Client: The target is histidine-tRNA ligase from Bacteria candidate phyla, possibly a single domain of it.

Target sequence: MTSIITPKILKGTRDFLPQEMAKRRYVMEKIRSVFVNFGYDTIETPAIEYAETLLGKYGEEGNKLTYSFEDNGGRKIALRYDQTVPFARLVAANSSDLPMPFKRYQIDKVWRADKPAKGRYREFVQCDIDIWQF

Starting minibinder sequence: EILDKVIFENPDLGVRIEVTTYREDGKIKARLDIDFTDKDLYSQFEFSHNGLSGRVSVEVTEDENGHPKVRIEAQ

Consultant: The structures and binding effects here are all model predictions, so experiments might show something different.

Client: In the first round, does changing the binder's V to M at position 15 undermine what the starting design does well?

Consultant: Yes, predicted binding is weaker, so V stays. Either side chain on this strand rests against the target's Y26 and V27, but the binder's F36 loses its contact with V27. The longer methionine may disturb the packing around it.

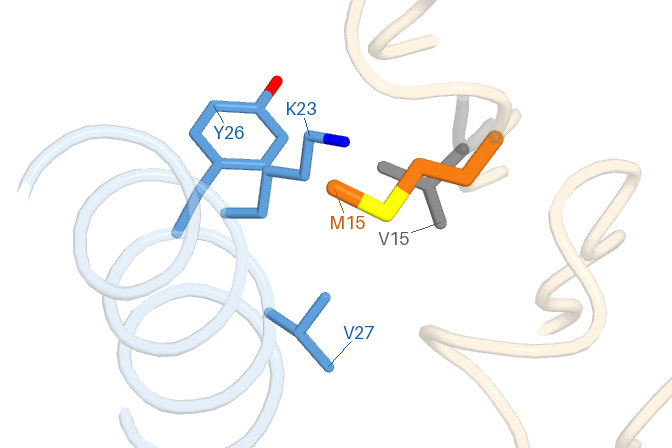
V to M at position 15, with the old side chain gray, the new one orange, and target residues K23, Y26 and V27 blue. Each close-up shows one of several predicted models, with close polar atoms joined by dashes; some don't hold up in repeat predictions, and the text doesn't count them.

Client: With V to L at position 56, does the binder hold more tightly or more loosely?

Consultant: Neither; it is expected to bind about as well, and V stays. Valine touches the target's Y40, I129 and I131, while leucine touches I129 and D130. This looks like an even trade of contacts.

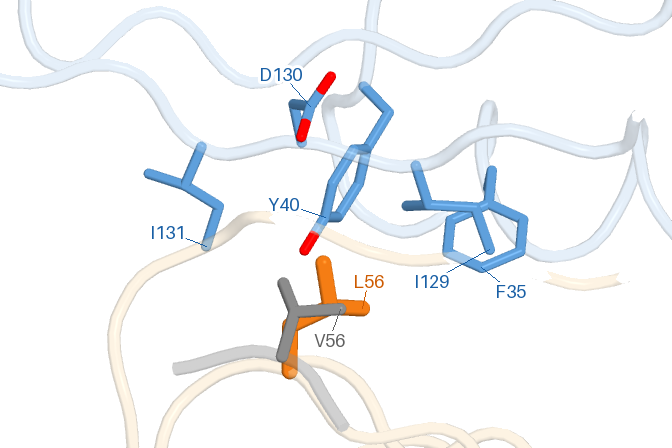
V to L at position 56, with target residues F35, Y40, I129, D130 and I131.

Client: Would E to A at position 46 compromise the binder's hold?

Consultant: Unlikely; the predicted hold is about the same, and E stays. Alanine gives up a salt bridge to the target's R112 and a hydrogen bond to Q126, but keeps the contact with F124 and the backbone hydrogen bonds to V125 and C127. That suggests the strand pairing matters more here than the charge.

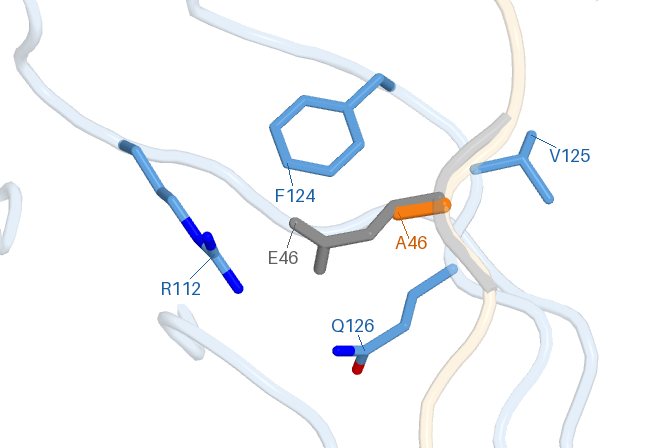
E to A at position 46, with target residues R112, F124, V125 and Q126.

Client: Is F to E at position 47 tolerated without loss of affinity?

Consultant: No, predicted affinity falls sharply, so F stays. The ring lies against the target's I31 and C127, whereas the glutamate variant cannot be placed reliably. Burying a charge in that nonpolar patch is probably costly.

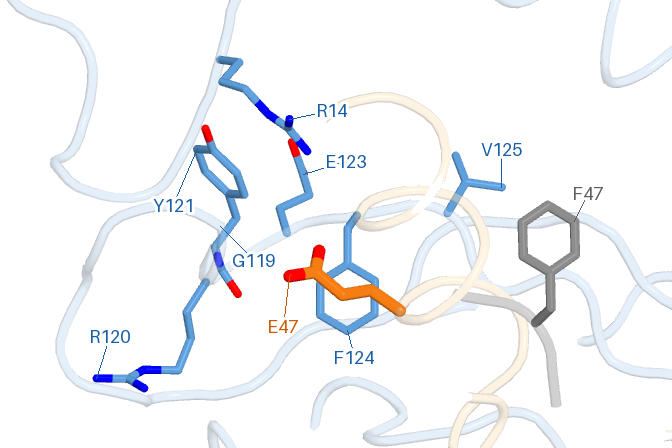
F to E at position 47, laid onto the earlier design's pose, with target residues including R14, Y121, F124 and V125.

Client: Does the binder bind better with N to S at position 50?

Consultant: Yes, it is predicted to bind better, and this becomes the running best. Both loop residues touch the target's T84 and make a backbone hydrogen bond to D130. Serine adds another hydrogen bond to D130, so its short hydroxyl side chain may be well placed for that carboxylate.

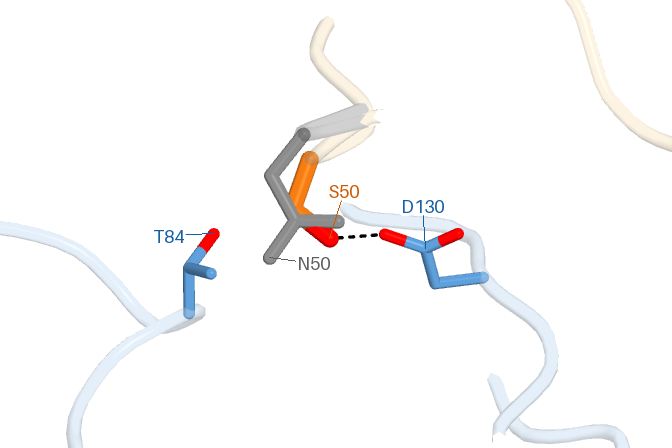
N to S at position 50, with target residues T84 and D130.

Client: Imagine a version differing from the running best only by V to A at position 19. How would its affinity compare?

Consultant: Computed affinity is comparable, and V stays. Alanine still reaches the target's V34, so a smaller nonpolar side chain seems sufficient on this part of the strand.

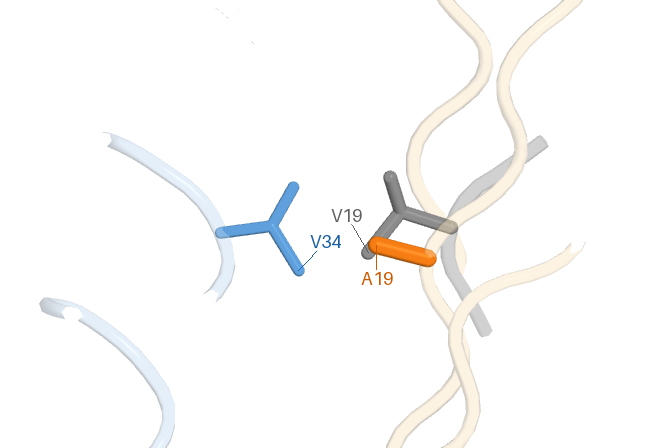
V to A at position 19, with target residue V34.

Client: Does F to W at position 8 undermine the running best?

Consultant: No, it keeps pace in the predictions, though F is retained. Either ring on the binder's first strand leans on the target's K30, and the larger one finds no additional partner.

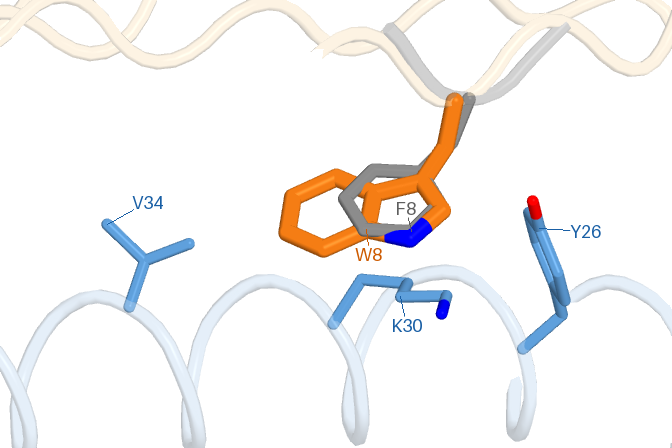
F to W at position 8, with target residues Y26, K30 and V34.

Client: Is binding tighter or looser with D to R at position 38?

Consultant: Much looser, as modelled, so D stays. This loop aspartate forms a salt bridge with the target's K23, and arginine puts a positive charge beside that lysine instead. The binder's L41 also loses contact with the target's R24 and V27, suggesting that repulsion unsettles the neighboring helix.

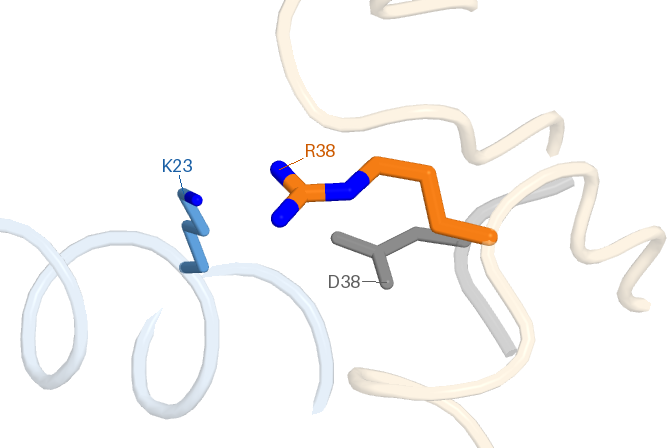
D to R at position 38, with target residue K23.

Client: Would S to E at position 50 compromise the hold?

Consultant: Yes, the predicted hold weakens, and S stays. Glutamate keeps the contact with the target's T84 and the backbone bond to D130, but loses serine's extra hydrogen bond. A longer, negative side chain probably makes a poor partner for that aspartate.

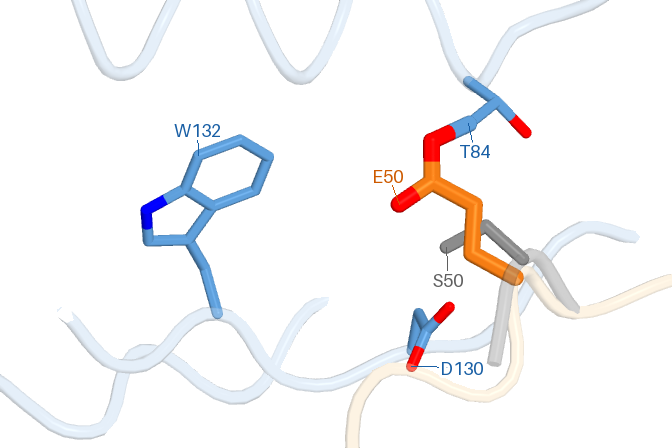
S to E at position 50, with target residues T84, D130 and W132.

Client: Is F to H at position 36 tolerated in this round?

Consultant: No, a large loss of affinity is predicted, so F stays. Phenylalanine on this strand meets the target's V27. With histidine, no dependable bound arrangement emerges, so I can only infer that a smaller, polar ring suits this hydrophobic spot poorly.

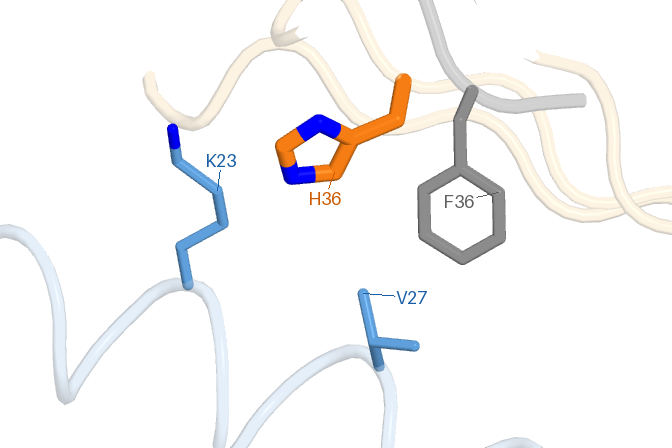
F to H at position 36, with target residues K23 and V27.

Client: Does S to T at position 53 make it bind better?

Consultant: No, predicted binding is about the same, and S stays. Serine only grazes the target's D130 and I131. Threonine settles against I131, but the binder's adjacent L52 loses contact with the target's F87, which may cancel any gain.

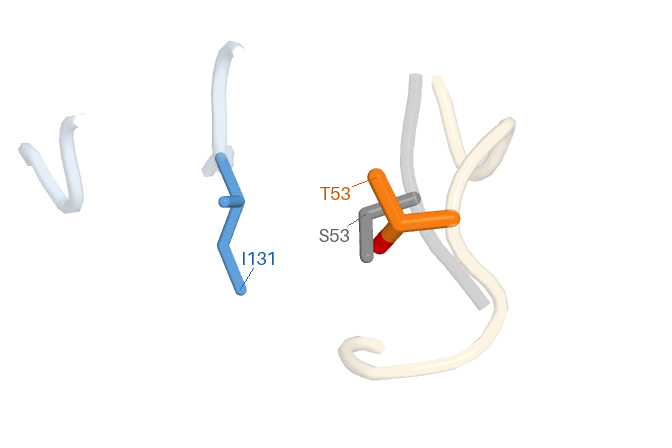
S to T at position 53, with target residue I131.

Client: Suppose the only change is L to Q at position 41. How does affinity compare?

Consultant: It is predicted to be far lower, so L stays. From the binder's helix, leucine nestles against the target's K23, R24 and V27, while glutamine hardly reaches them. The salt bridge from the binder's D38 to K23 also disappears. Lysine and arginine have long hydrocarbon stems, which may explain why a nonpolar partner suits this charged patch.

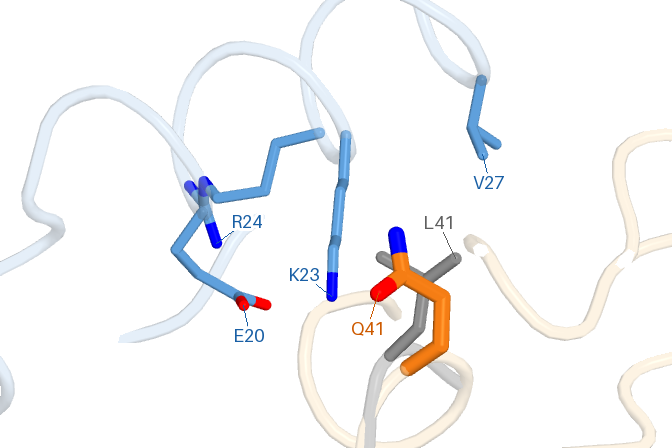
L to Q at position 41, with target residues E20, K23, R24 and V27.

Client: Does L to R at position 41 undermine what the running best does well?

Consultant: Yes, severely in the predictions, and L again stays. Of leucine's three target partners, arginine keeps only K23, where it brings like charges together, and the binder's D38 again loses its salt bridge. Both rounds point to a need for hydrophobic packing here.

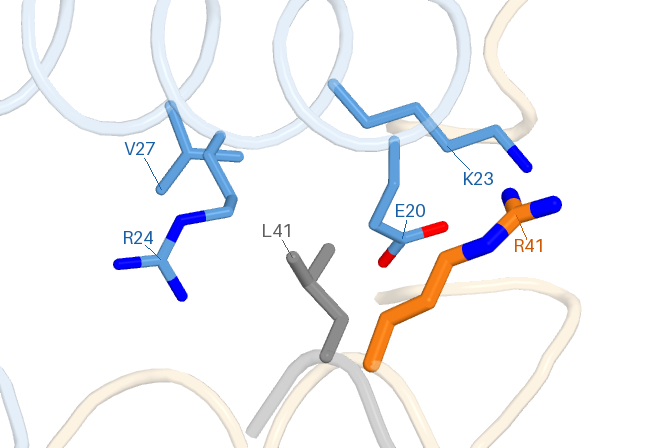
L to R at position 41, with target residues E20, K23, R24 and V27.

Client: Does the variant with L to F at position 13 bind more tightly or more loosely?

Consultant: More tightly, by prediction, so F13 joins S50 in the running best. This loop residue keeps its contacts with the target's K23 and Y26 and now reaches A22. The broader ring plausibly covers more of the target's helix.

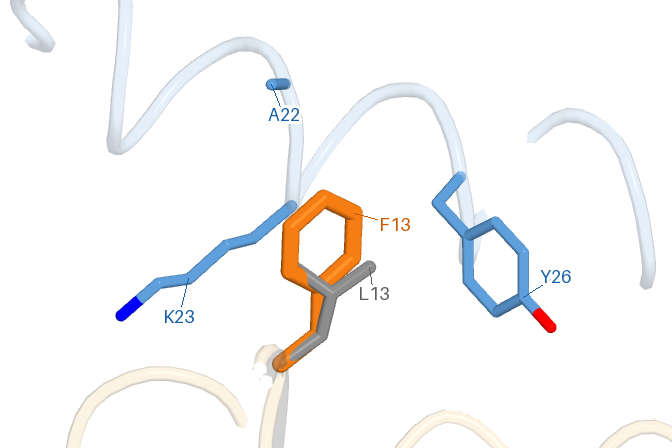
L to F at position 13, with target residues A22, K23 and Y26.

Client: Is E to Y at position 9 likely to compromise the hold?

Consultant: No, the modelled hold is roughly unchanged, and E stays. Both side chains merely brush the target's Y26, so the aromatic ring seems to have little to work with.

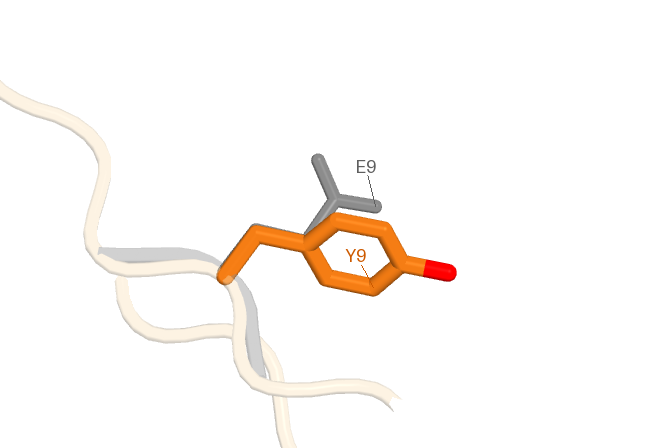
E to Y at position 9, with no target residue close enough to be drawn.

Client: Can the binder tolerate A to F at position 74 without losing affinity?

Consultant: Yes, and predicted affinity even improves, so F74 enters the running best. Alanine on this strand touches only the target's Y40, while phenylalanine reaches F35, F38, Y40 and I129. The binder's V56 and I72 give up their contacts with Y40 and F35 respectively, and its S50 and S53 gain hydrogen bonds to the target's D128 and D130. Filling a largely aromatic pocket is the likeliest benefit.

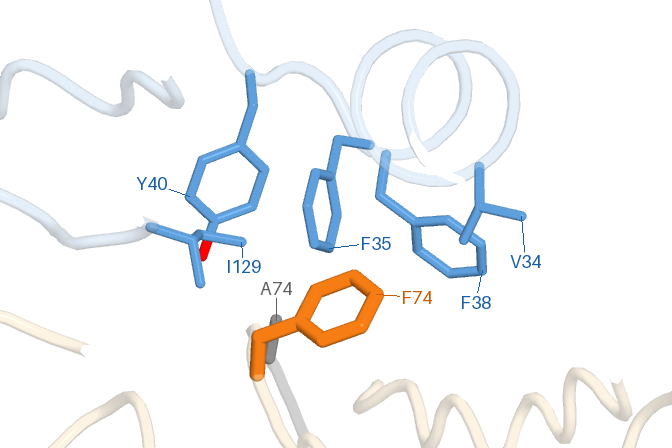
A to F at position 74, with target residues V34, F35, F38, Y40 and I129.

Client: Is binding better with E to D at position 9?

Consultant: No, it is computed to be about the same, and E stays. Glutamate scarcely meets the target's Y26, and the shorter aspartate has no lasting target contact. This position appears to contribute little.

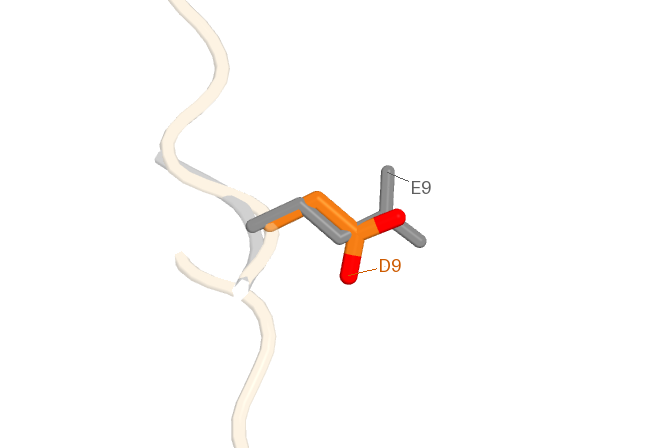
E to D at position 9, with no target residue near enough to be shown.

Client: Imagine the running best with just D to E at position 38. How would its affinity compare?

Consultant: Expected affinity is roughly unchanged, so D stays. Both acids form the salt bridge with the target's K23. Taken with the arginine round, this suggests that charge matters more here than exact length.

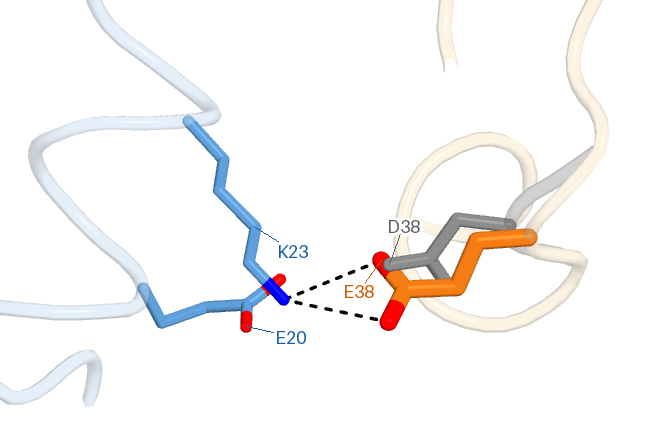
D to E at position 38, with target residues E20 and K23.

Client: Which design is best overall?

Consultant: The one combining N to S at position 50, L to F at position 13 and A to F at position 74. It is predicted to bind far better than the start, and its interface is modelled with confidence.

Final sequence: EILDKVIFENPDFGVRIEVTTYREDGKIKARLDIDFTDKDLYSQFEFSHSGLSGRVSVEVTEDENGHPKVRIEFQ

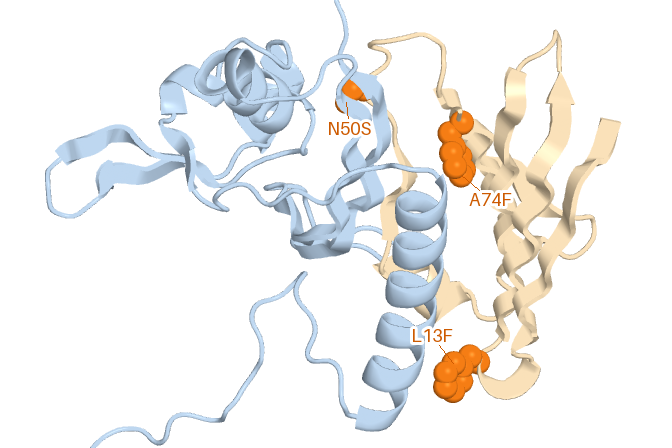
The whole final complex, with the target pale blue, the binder pale orange, and side chains that differ from the start as orange spheres.

Client: What does this target want from a binder?

Consultant: The predictions favor a hydrophobic face along the target's helix from A22 to F38. On the binder, that means leucine at 41 and phenylalanine at 13, 36 and 47, with another phenylalanine at 74 reaching the target's F35, F38, Y40 and I129. They also favor an acid at binder position 38, opposite the target's K23, and a small hydrogen-bond donor at binder position 50, beside the target's D130. Binder residues 44, 46 and 48 pair through their backbones with the target's strand from V125 to I129, an arrangement that looks worth preserving.

They disfavor the polar or charged replacements tried at binder positions 36, 41 and 47, as well as arginine at 38, glutamate at 50 and methionine at 15. The changes tried at 8, 9, 19, 46, 53 and 56 make little predicted difference. Added bulk seems to help where it reaches new target surface while keeping the position's existing partners.